User: The target is an anti-sigma factor antagonist from Saccharothrix: MLDTSSKNDIVTVEATSYRGVPVLAVCGELDSTTIQPLRTGLSDQLDQRPPGLVLDLSGVTFMGSTGLQALADAIVRSRQSGTVLAVAAGHRAVLLPLGLTGLDGAVVVRPTVHDAVAAVLPR
The starting binder is a nanobody, numbered sequentially along its chain: EVQLVESGGGVVQPGGSLRLSCVASRIDYPLLVVAWYRQTPGNQRDWLATIYLFGRTDYADSVKGRFTVSRDNAKNTVYLQMNSLRPEDTALYYCRDIIDNYWGQGTLVTVSS

This is the structural model for those sequences.
């Protein structure tokens, strides 16, 4: 039984689906101590070689260098697997570091999950 | 608690070269976007160059053609190669992590005959 609520800065990563597209929904602060669930979730999805994948960062309150590296790694993996990867983010805590790194030019970024899913669906 | 650490500063004659290095104090902290600055006493820090994640670099006009920023991702290290050094390049040189705004303590470069 874990009852250390004052020390639980928990990142949650949940796999779901929207219009047949896998969506990884992330909430919390992404740093070196919280990054592993995201890395595991991305690896699990990309290993399945889906045609599209959405990383939903709308619940992320902080995205530092470690989280940005995890996204950069996922972009490389998605290209190797033939997966179209898109990021859903509409707030400064994510958009600003994406812009500072240039990652917003290396991956599809849309303001909402709905828009990101539309971007990765085949036509 | 990440600090950046510059090294490679020293005394060199005009026309000489130095290579500065920038590392993070923690081996697990990735350097993604790093900028170099320099400062003389009583003045603001001047931006010199930035290296970005996918190979893009930008340079201040004052150093373009003489300074080259580069990275070795295997060593998680960023370099500033300074060629054709002049007395006005004498300064304390800093690297800065742009993502989380960490600075180093600086490394002194003195260009003097």

Expert: All structures and binding effects here are computed, not measured.

User: How does F54N, in CDR2, change predicted affinity? The starting design has no reliable pose, so Phe54 has no known contacts.

Expert: It probably lowers it. The variant with polar Asn54 also lacks a reliable pose, so contacts cannot explain the drop.

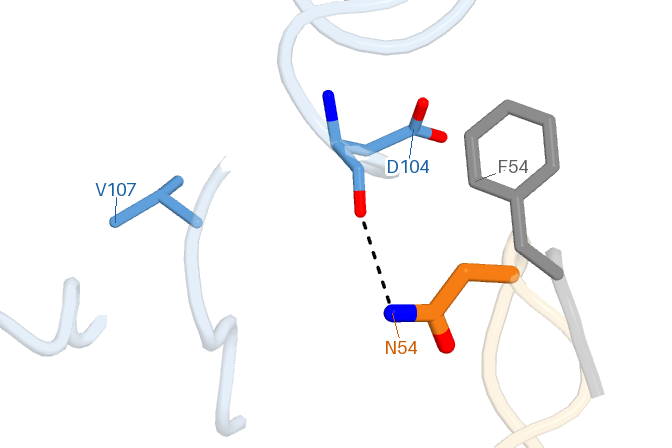
F54N near target Asp104 and Val107, with the old side chain gray, the new one orange and target residues blue. The close-ups each come from a single predicted structure, whose polar contacts are dashed; the description keeps to bonds found in a majority of the models.

User: Tell me plainly whether D100T helps or harms. The binder's Asp100, in CDR3, has no established partners either.

Expert: It harms predicted binding. Threonine removes a negative charge, but the pose stays uncertain and the cause is unclear.

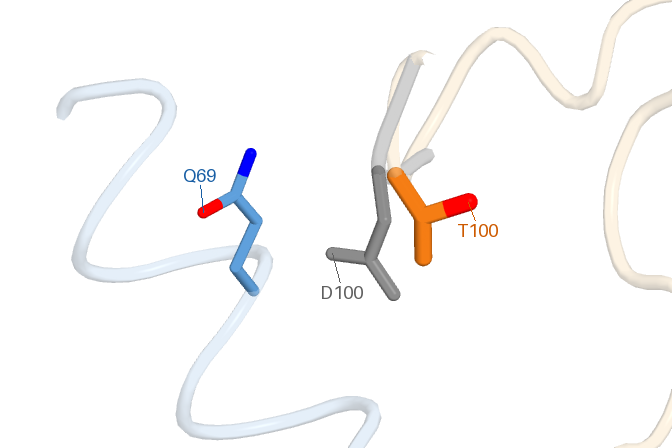
D100T near target Gln69.

User: Choose beneficial, detrimental or neutral for Y52K, replacing a CDR2 tyrosine whose contacts are unknown.

Expert: Beneficial, by prediction, and this variant becomes the reference. A credible pose emerges, with Lys52 grazing target Gly99, Leu100 and Thr101. A flexible chain may fit there more easily than a ring.

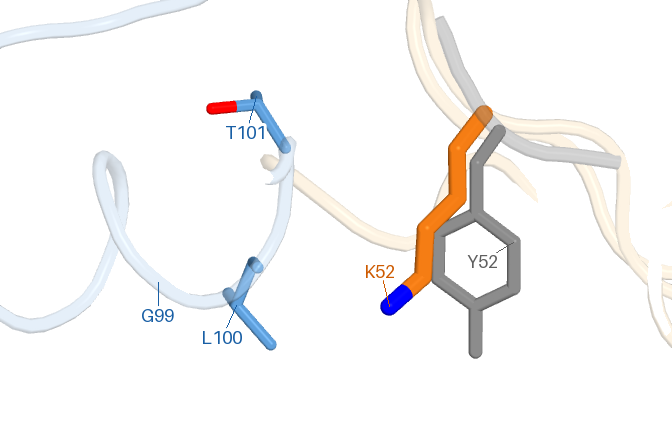
Y52K with target Gly99, Leu100 and Thr101.

User: Is binding preserved with L53N? In CDR2, Leu53 lies against target Thr101 and Leu103.

Expert: No, predicted binding is reduced, and the pose becomes uncertain. Asparagine is similar in size but polar, so it probably suits this hydrophobic patch poorly.

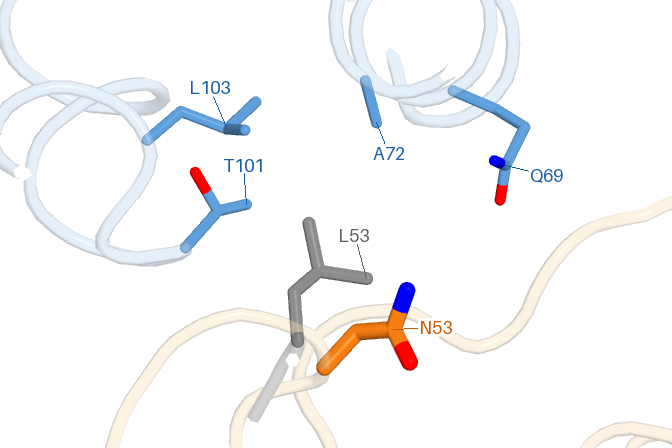
L53N with target Gln69, Ala72, Thr101 and Leu103.

User: What does F54V do to affinity? The binder's Phe54 now rests on target Leu103 and Ala106.

Expert: It probably raises it, giving a new reference. Val54 meets target Gly102 and forms a backbone-to-backbone hydrogen bond with Thr101, while binder Leu32 trades target Gln69 for Thr101. A compact hydrophobic residue may let the backbones approach, which would also fit asparagine's poorer showing.

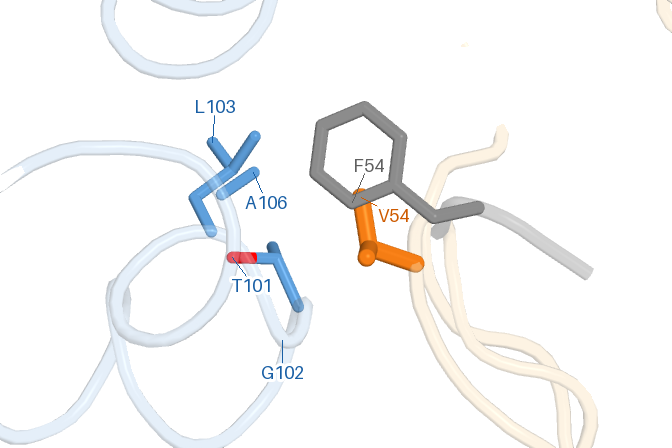
F54V with target Thr101, Gly102, Leu103 and Ala106.

User: Does Y29F help or harm? Tyr29, in CDR1, leans on target Ser65.

Expert: It harms predicted binding severely, leaving no dependable pose. Only a hydroxyl is removed, so that group seems important, although the modelled contact with target Ser65 does not show why.

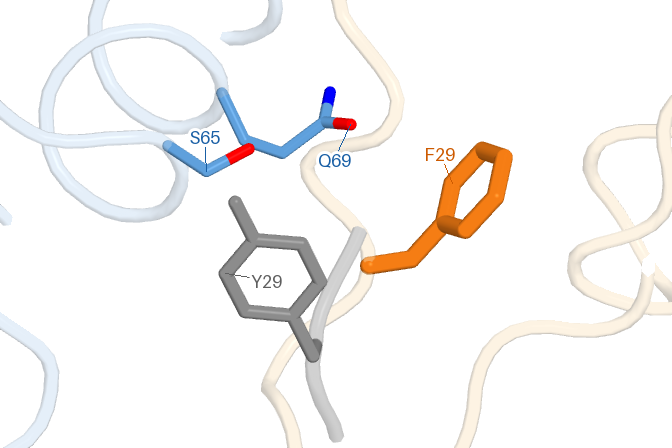
Y29F with target Ser65 and Gln69.

User: Which label fits I99Y? Ile99, in CDR3, nestles among target Gly64, Ser65, Leu68, Leu100 and Thr101.

Expert: Strongly detrimental in the prediction, with no settled pose. Tyrosine is probably too bulky for this largely nonpolar hollow.

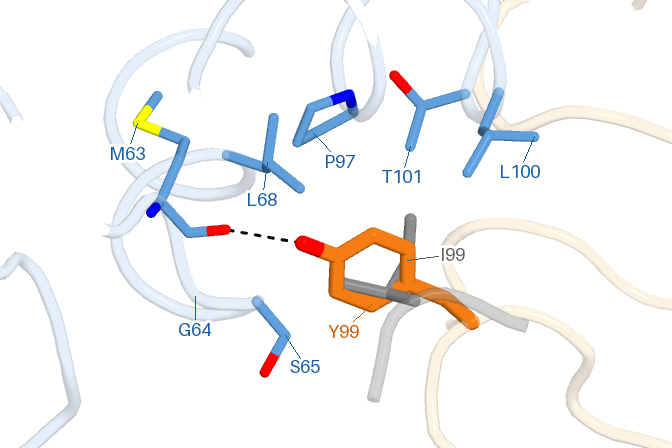
I99Y with target Gly64, Ser65, Leu68, Leu100 and Thr101.

User: Does binding survive V33A? Val33, in CDR1, touches target Thr101.

Expert: It is predicted to survive and improve, so this is the new reference. Ala33 only brushes target Leu100 and Thr101, but binder Lys52 now settles against both, and binder Leu32 regains target Gln69. Trimming this side chain seems to let its neighbors sit closer.

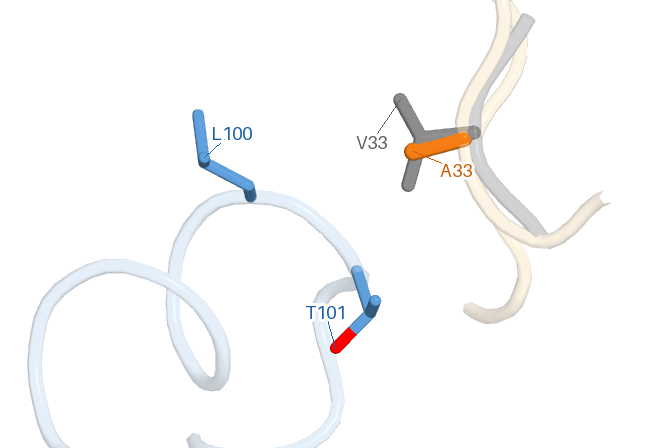
V33A with target Leu100 and Thr101.

User: How does L32T/D100Q change affinity? In CDR1, Leu32 contacts target Ser65, Leu68, Gln69 and Thr101, while the binder's Asp100 hydrogen-bonds to the backbone of target Ser65.

Expert: It probably raises it, and both substitutions enter the reference. Thr32 touches only target Ser65 but hydrogen-bonds to it. Gln100 keeps the backbone bond and adds packing on target Phe62. Either gain could matter, and neither substitution is tested alone. Given D100T, simply removing the charge is unlikely to be the explanation.

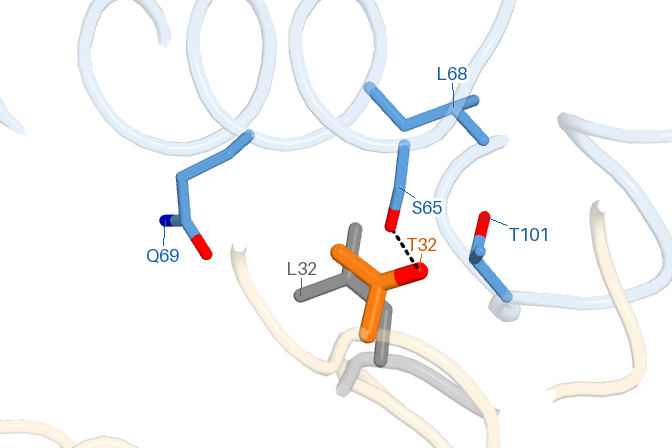
L32T, one of the paired substitutions, with target Ser65, Leu68, Gln69 and Thr101.

User: Is P30L a help or a harm? Pro30, in CDR1, sits against target Ser65, Thr66 and Gln69, and its backbone hydrogen-bonds to Ser65.

Expert: A large predicted harm, and the binder can no longer be placed reliably. Proline's ring probably holds the loop in shape for that bond, which the larger, more flexible leucine may not do.

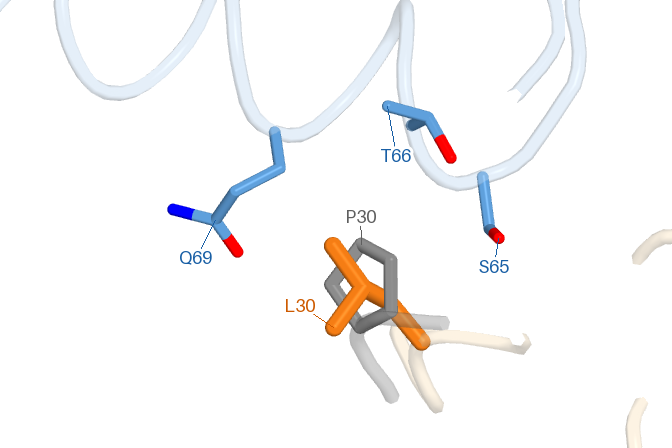
P30L with target Ser65, Thr66 and Gln69.

User: How would you label D97N? Asp97, in CDR3, makes only glancing contact with target Ser65.

Expert: Highly detrimental, as modelled, with no trustworthy pose. So light a contact does not explain the loss. Asparagine keeps the shape but drops the charge, which might be supporting the binder's own loop.

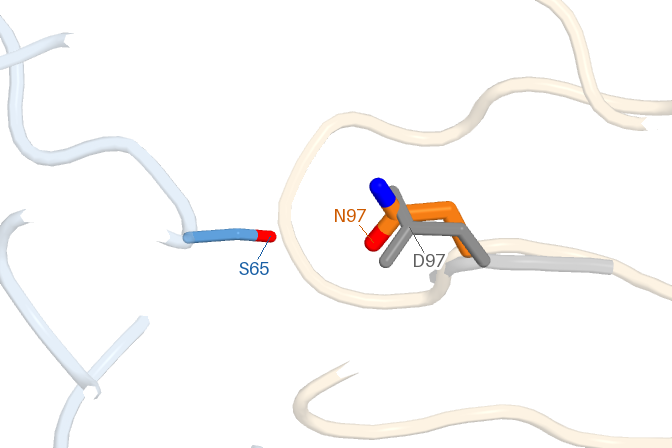
D97N with target Ser65.

User: Is binding preserved with I99Y on the present reference? The binder's Ile99 now contacts target Gly64, Leu68, Leu100 and Thr101.

Expert: No, predicted binding falls sharply and the pose is again unresolved. The intervening substitutions apparently make no room for the ring.

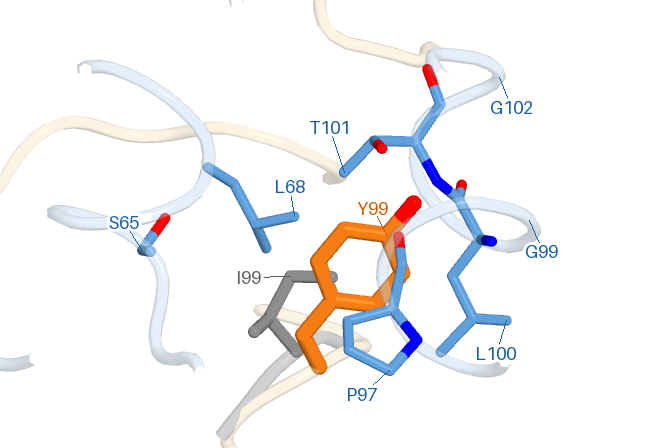
I99Y with target Ser65, Leu68, Pro97, Leu100 and Thr101.

User: What effect does K52L have on affinity? The binder's Lys52 lies along target Leu100 and Thr101.

Expert: It probably lowers it greatly, and no convincing pose remains. Hydrophobicity alone seems insufficient here. Since lysine outperforms both tyrosine and leucine, its unbranched reach or charged tip may matter, though no salt bridge to the target appears.

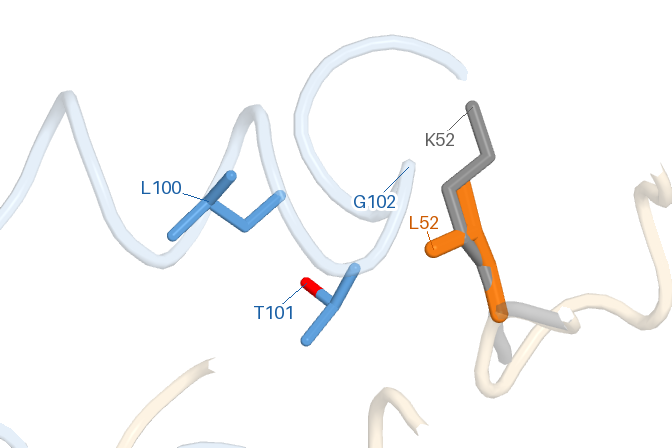
K52L with target Leu100, Thr101 and Gly102.

User: Plainly, does D58N help or harm? Asp58, in CDR2, has no consistent contact with the target.

Expert: Neither, really, by prediction, so the reference keeps Asp58. Asn58 also makes no lasting contact, which is probably why the charge matters little.

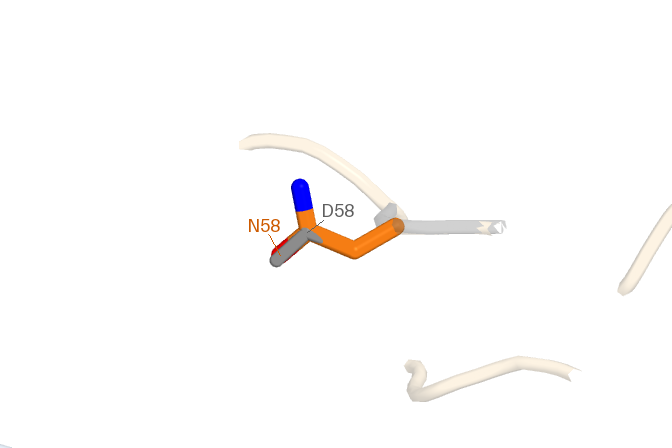
D58N, with no target residue close enough to be drawn.

User: Pick a label for I99V. The binder's Ile99 still touches target Gly64, Leu68, Leu100 and Thr101.

Expert: Neutral in the prediction, and isoleucine stays. Val99 retains only the contact with target Leu68. A slightly smaller branched hydrophobe seems to suffice, so this hollow appears to tolerate spare room better than crowding.

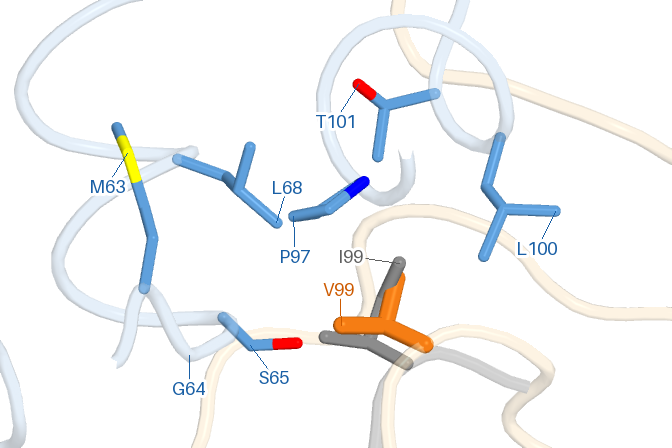
I99V with target Gly64, Leu68, Leu100 and Thr101.

User: Does binding hold up with L53F? The binder's Leu53 packs against target Thr101 and Leu103, with a backbone-to-backbone hydrogen bond to Thr101.

Expert: No, it is predicted to weaken. Phe53 keeps those interactions and also reaches target Gln69 and Ala72, but binder Ala33 loses its packing on target Thr101. The ring may push the neighboring loop away, offsetting its extra contacts.

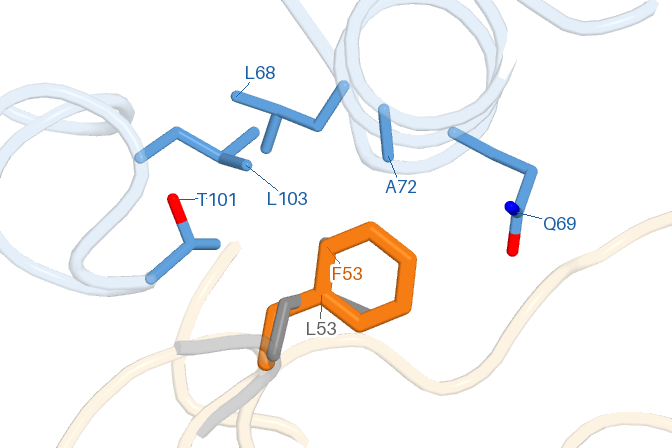
L53F with target Gln69, Ala72, Thr101 and Leu103.

User: Which design comes out best overall?

Expert: The one carrying L32T/V33A/Y52K/F54V/D100Q, which has a well-defined modelled interface and far better predicted binding than the start: EVQLVESGGGVVQPGGSLRLSCVASRIDYPLTAVAWYRQTPGNQRDWLATIKLVGRTDYADSVKGRFTVSRDNAKNTVYLQMNSLRPEDTALYYCRDIIQNYWGQGTLVTVSS

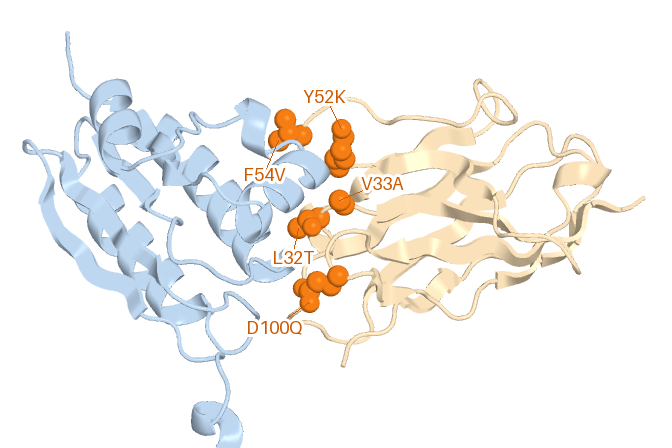
The whole final complex, with the target pale blue, the binder pale orange and side chains that differ from the start as orange spheres.

User: What does this target want from a binder?

Expert: The predictions favor polar partners around target Ser65 and modestly sized nonpolar contacts around target Leu100 to Leu103.

At target Ser65, they favor binder Tyr29 with its hydroxyl and a rigid Pro30, plus the hydrogen-bonding Thr32 and Gln100, which are supported only as a pair.

Around target Thr101, they favor a small residue at binder position 33, lysine at 52, leucine at 53 and a compact valine at 54, with the last two forming backbone hydrogen bonds. In CDR3, binder Ile98 covers target Leu100, position 99 suits isoleucine or valine against target Leu68, and Asp97 is best kept charged despite its slight contact.

The predictions argue against aromatic rings at binder positions 52, 53, 54 and 99, asparagine at 53, 54 and 97, and leucine at 30 and 52. A side chain that lets its neighbors settle can be worth more than one that touches more of the target.